The target is type-4 uracil-DNA glycosylase.

Target sequence: MSDINTCSDEIRACQLCALAKTRTLAVPGHGSVDAKILFVGEAPGANEDRQGIPFVGAAGQILDRMLKLIQLDRSAVFITNIVKCRPPNNRDPFPDEKEACSSYLDRQINMLNPYVIVPLGRHAASHWFPNEPISKIRAQPRQIGNLTLFPLYHPAAALHNGKLREAIQADFLKLGELLVTLSFNNRPTTRSTPEVTKDLYPSSDKTSSQMRML

Starting binder: QRFRREEMREELRRLFRELRRYMREQGDPDAERYVRYIERFLEVVLERDNEEAYKSFIEFLRRLLRQARR

Every structure and every effect on binding described here is a computer prediction, presumably a fair guess but never a measurement.

The first design carries F41L+Q67K. On the binder's second helix, Phe41 rests against target Ile70 and Gly176, while Gln67 on the third only grazes target Thr181 and Asn185. The pair is predicted to stabilize the complex and is carried forward. Leu41 keeps the phenylalanine's partners, and Lys67 forms a hydrogen bond with Asn185. As the binder shifts, its Leu64 reaches target Val180 and its Tyr37 loses a backbone hydrogen bond with target Gln71. A smaller hydrophobic group may settle more easily here, but the new bond could equally account for the gain.

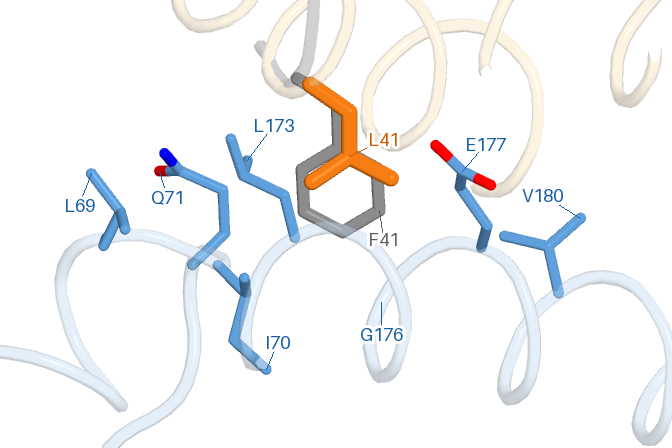
F41L is shown among target Ile70, Leu173, Gly176 and Val180, with the old side chain gray, the new one orange and target residues blue. Here and below, any dashes link polar atoms that lie close in one sampled model; a bond that most other predictions lack is treated as absent in the text.

D30G removes a side chain near the start of the second helix that just brushes target Arg187. Computed binding goes down sharply, with no reliable placement of the binder, and Asp30 stays. So light a contact does not explain the loss, though glycine might loosen the helix in this sequence.

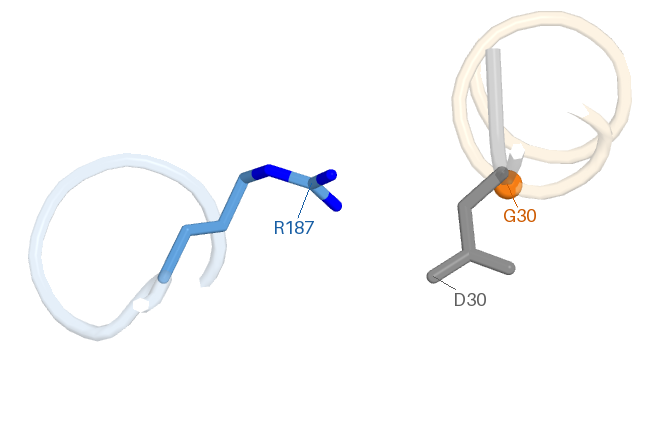
D30G is overlaid on the earlier pose beside target Arg187.

L64I alters a third-helix leucine that lies on target Val180 and Phe184. Predicted affinity is essentially unchanged, and the swap is not adopted. Ile64 retains Phe184 and trades Val180 for Thr181, so this spot seems to accept either hydrophobic shape.

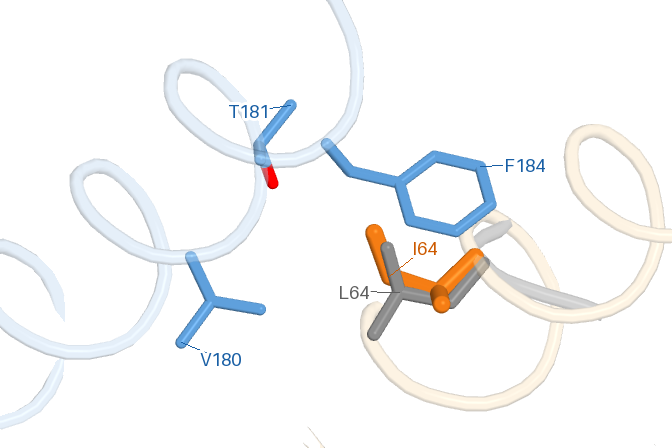
L64I is shown with target Val180, Thr181 and Phe184.

Next comes R48M+F60Y. Binder Arg48, on the second helix, hydrogen-bonds to target Gln169 and leans on Leu173; binder Phe60, on the third, covers target Glu177 and Val180. The design underperforms in silico and is set aside. Met48 touches Gln169 and Ala170 without the hydrogen bond, and Tyr60 keeps only Glu177. In the shifted pose, binder Leu41 leaves target Gly176, Leu64 leaves Val180, and Ser56 loses a hydrogen bond to Glu177. Either swap could have unsettled the fit.

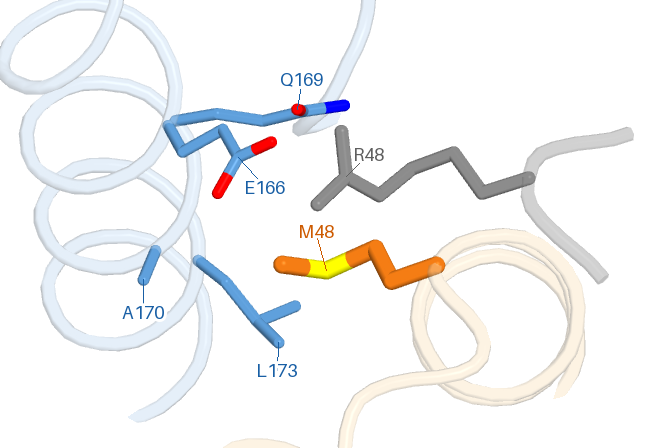
R48M is shown near target Gln169, Ala170 and Leu173.

F60W changes only the binder ring that lies over target Glu177 and Val180. It is predicted to destabilize the complex severely, leaving the binding mode uncertain, so Phe60 remains. The larger indole probably lacks room, and crowding may also have affected tyrosine here.

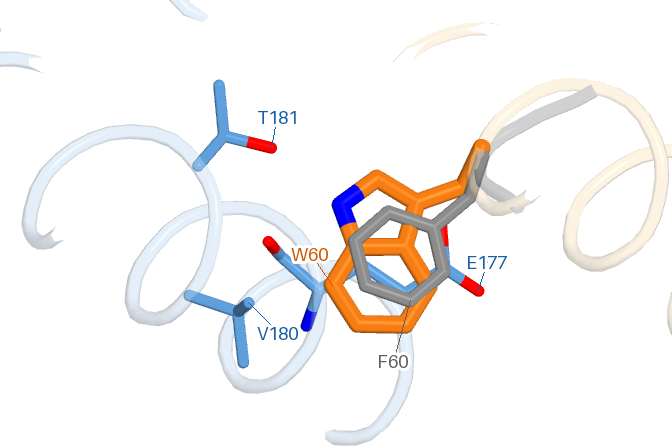
F60W is overlaid on the earlier pose with target Glu177, Val180 and Thr181.

Y37H+L41N alters neighboring turns of the second helix. In the best design so far, Tyr37 hydrogen-bonds to the backbone of target Ile70 and lies against Ile70, Gln71 and Val180, while Leu41 meets Ile70 and Gly176. This is a far poorer predicted binder, with no dependable pose, and it is dropped. Burying asparagine's polar amide against a nonpolar surface is a plausible cost, although histidine may contribute too.

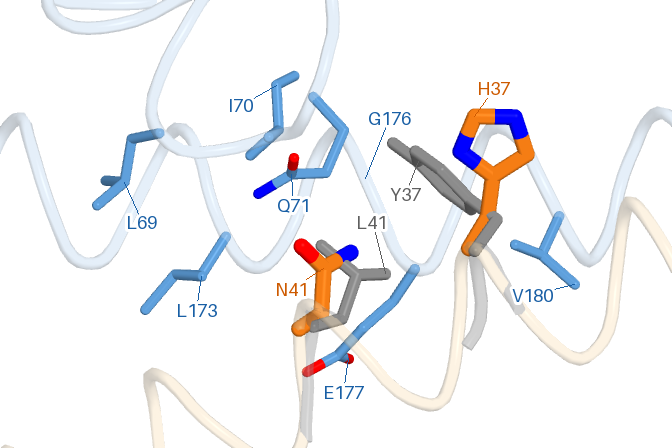
Y37H+L41N is overlaid on the earlier pose near target Ile70, Gln71, Gly176 and Val180.

D30L puts a hydrophobic group in place of the binder aspartate at the edge of target Arg187. Predicted affinity falls steeply, no convincing complex emerges, and the swap is discarded. Leucine favors helices yet fares like glycine, so flexibility alone is an unlikely explanation. In this background the aspartate itself may help, through its charge or by supporting the helix's first turn.

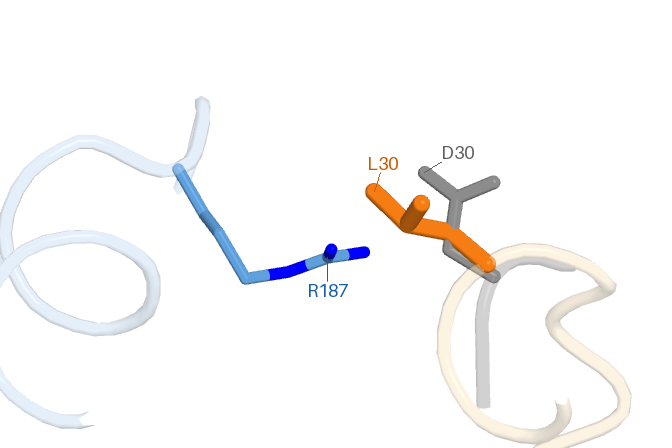
D30L is overlaid on the earlier pose next to target Arg187.

In I38L+R48K, both swaps preserve chemical class. Binder Ile38 sits on target Val180, and Arg48 has its hydrogen bond to target Gln169 and its contact with Leu173. Computed binding drops a long way, the binder's position becomes doubtful, and neither swap is kept. Leucine branches differently from isoleucine, and lysine is shorter than arginine with fewer hydrogen-bond donors; either difference might matter.

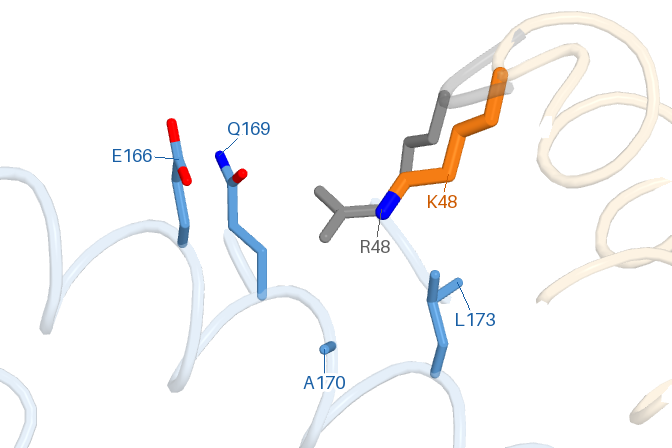
R48K is shown near target Glu166, Gln169, Ala170 and Leu173.

Y37Q+K67T replaces the binder tyrosine spanning target Ile70, Gln71 and Val180, along with the lysine bonded to target Asn185. The result outperforms the best design so far in silico and takes its place. Gln37 only skims Val180, and Thr67 lightly meets Phe184 and Asn185. The binder moves, losing the hydrogen bond from its Ser56 to target Glu177 and the contact of its Leu64 with Val180. These losses do not explain the gain, but they show that the old hydrogen bonds are dispensable in the prediction.

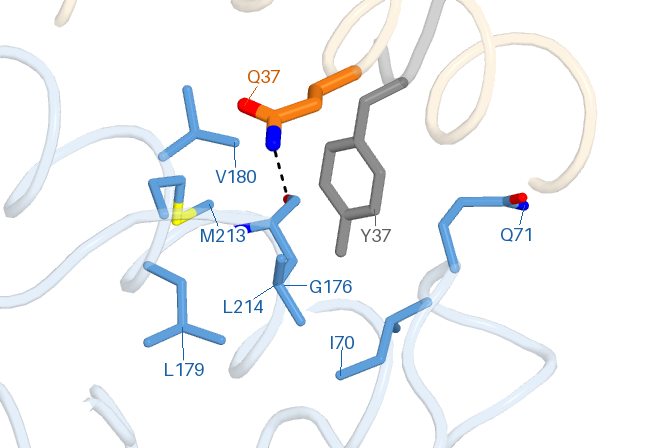
Y37Q is shown with target Ile70, Gln71, Val180 and Leu214.

R33L+Y34R acts early in the second helix, where Arg33 has no lasting target contact and Tyr34 lies against target Ser183, Phe184 and Arg187. Predicted affinity rises, and both swaps go forward. Leu33 now meets Leu214, the target's terminal residue. Arg34 hydrogen-bonds to Ser183, including its backbone, and rests on Phe184 and Leu214. Together these contacts seem to outweigh the salt bridge between binder Asp28 and target Arg187, which is lost as the pose adjusts.

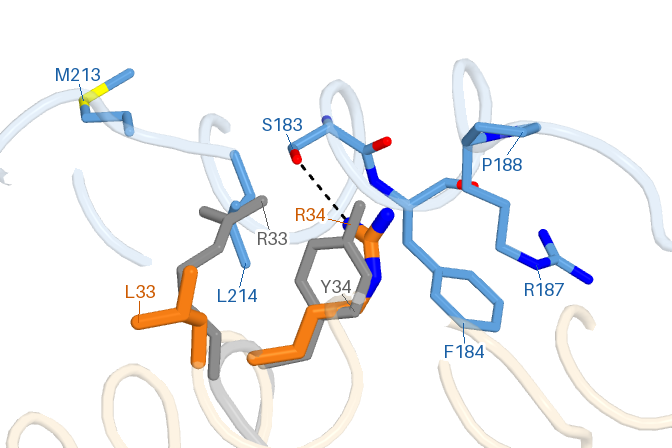
R33L+Y34R is shown with target Ser183, Phe184, Arg187 and Leu214.

L42M changes a second-helix residue that has no persistent contact with the target. The design is a better predicted binder and becomes the best so far. Met42 makes no such contact either, so the interface offers no direct explanation. The pose does shift, perhaps because the flexible methionine alters packing within the binder.

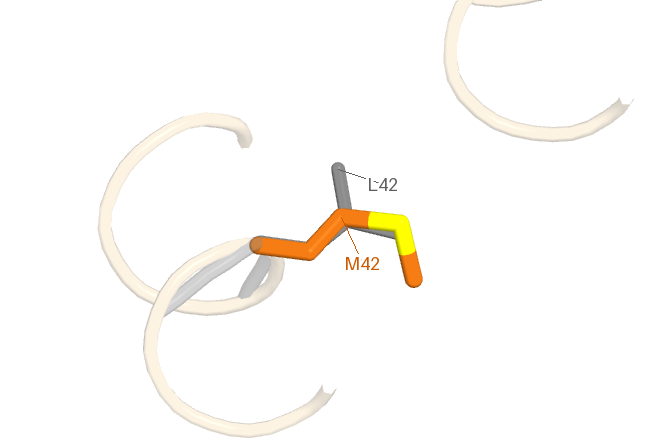
L42M is shown with no target residue close enough to draw.

L33E+S56Q exchanges the binder leucine on target Leu214 and a third-helix serine that grazes target Lys174 and Glu177. Computed binding goes down, and the pair is rejected. In the altered pose, Gln56 lies against Lys174, but Glu33 has no steady partner. A carboxylate is a poor match for leucine, which may explain the decline, though the swaps are not tested separately.

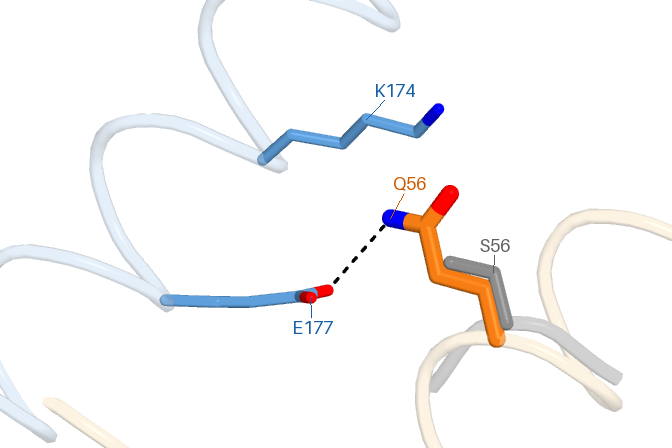
S56Q is shown beside target Lys174 and Glu177.

R24E+D30G+R34A+A53L reaches all three helices. Binder Arg24 and Ala53 have no regular target partners, Asp30 now touches target Leu214, and Arg34 bonds to target Ser183 while resting on Phe184 and Leu214. The combination is predicted to stabilize the complex and is adopted. Leu53 gains a hydrophobic foothold on target Ala170 and Leu173, Ala34 keeps Phe184, Gly30 brushes Phe184 and Arg187, and Glu24 stays off the interface. The binder resettles, restoring the salt bridge from its Asp28 to Arg187, while its Phe60 leaves Val180 and its Leu64 and Thr67 leave Phe184. The new foothold and the bridge are plausible sources of the gain. D30G, so damaging in the earlier prediction, is tolerated in these changed surroundings.

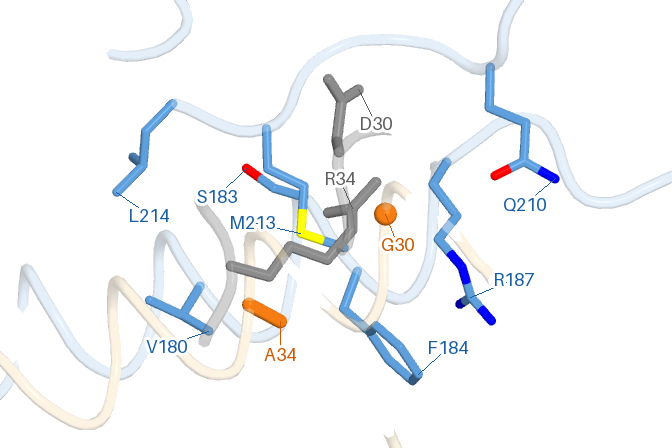
R34A+D30G is shown with target Ser183, Phe184, Arg187 and Leu214.

D28L+G30F+L41I+F60N follows. Asp28, in a binder loop, pairs with target Arg187, and Gly30 skirts target Phe184 and Arg187. Binder Leu41 contacts target Ile70, Gly176 and Glu177, and binder Phe60 also lies on Glu177. The design underperforms badly in silico, yields no trustworthy pose and is abandoned. Losing the salt bridge, adding bulk at position 30, reshaping position 41 or removing the ring at position 60 could each be responsible.

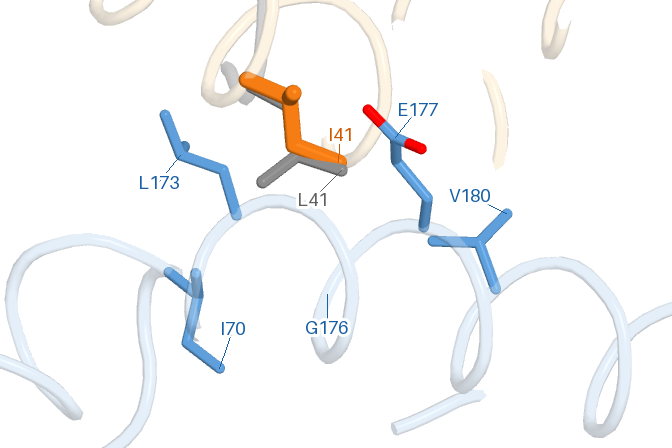
L41I is overlaid on the earlier pose among target Ile70, Leu173, Gly176 and Glu177.

Q37M+L41K+F57V+F60R alters the middle of the interface. Binder Gln37 now rests on target Val180 and Leu214, Leu41 occupies the patch around target Ile70 and Gly176, and Phe57 and Phe60 both lie against target Glu177. Predicted affinity falls drastically, the binder has no well-defined position, and the swaps are not retained. Although lysine and arginine could in principle pair with Glu177, burying charge and removing both rings probably costs more. No single swap can be blamed.

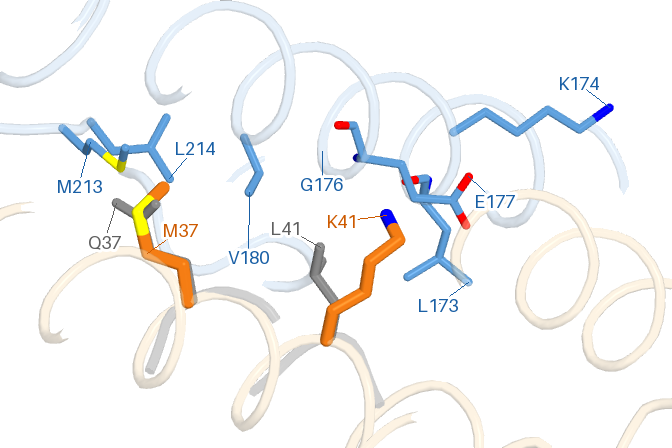
L41K+Q37M is overlaid on the earlier pose near target Gly176, Glu177, Val180 and Leu214.

The best design overall is the one produced by R24E+D30G+R34A+A53L, a far better predicted binder than the start, with a confidently modelled interface.

Final binder: QRFRREEMREELRRLFRELRRYMEEQGDPGAELAVRQIERLMEVVLERDNEELYKSFIEFLRRLLRTARR

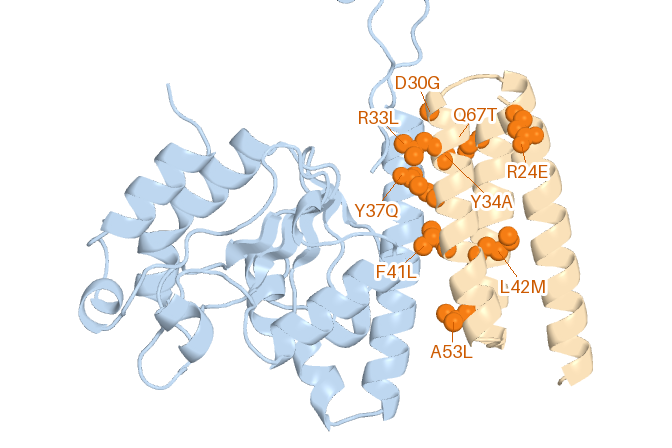
The final complex has the target in pale blue, the binder in pale orange and the side chains that differ from the start as orange spheres.

The predictions favor a mainly hydrophobic binder face along the target helix that runs from Ala170 to Phe184. At its center, binder Leu41 covers target Ile70, Gly176 and Glu177, with Ile38 and Gln37 on target Val180 and Arg40 against target Gln71. Phenylalanines at binder positions 57 and 60 lie along Glu177. At one end, binder Val44 meets target Leu69 and Leu173, and Leu53 meets Ala170 and Leu173. At the other, binder Met23 and the small Ala34 contact target Phe184, and the acidic Asp28 pairs with target Arg187.

The predictions argue against tryptophan at binder position 60. Less firmly, because these swaps come only in combinations, they discourage polar or charged residues at 41, glutamate at 33, other substitutes for Phe60, and replacing Ile38 or Arg48, although Arg48 is not among the final contacts. Position 64 accepts leucine or isoleucine where tested, and position 37 does not need an aromatic ring. Positions 30 and 42 deserve attention despite little or no direct contact: methionine is favored at 42, while the choice at 30 depends on the rest of the binder.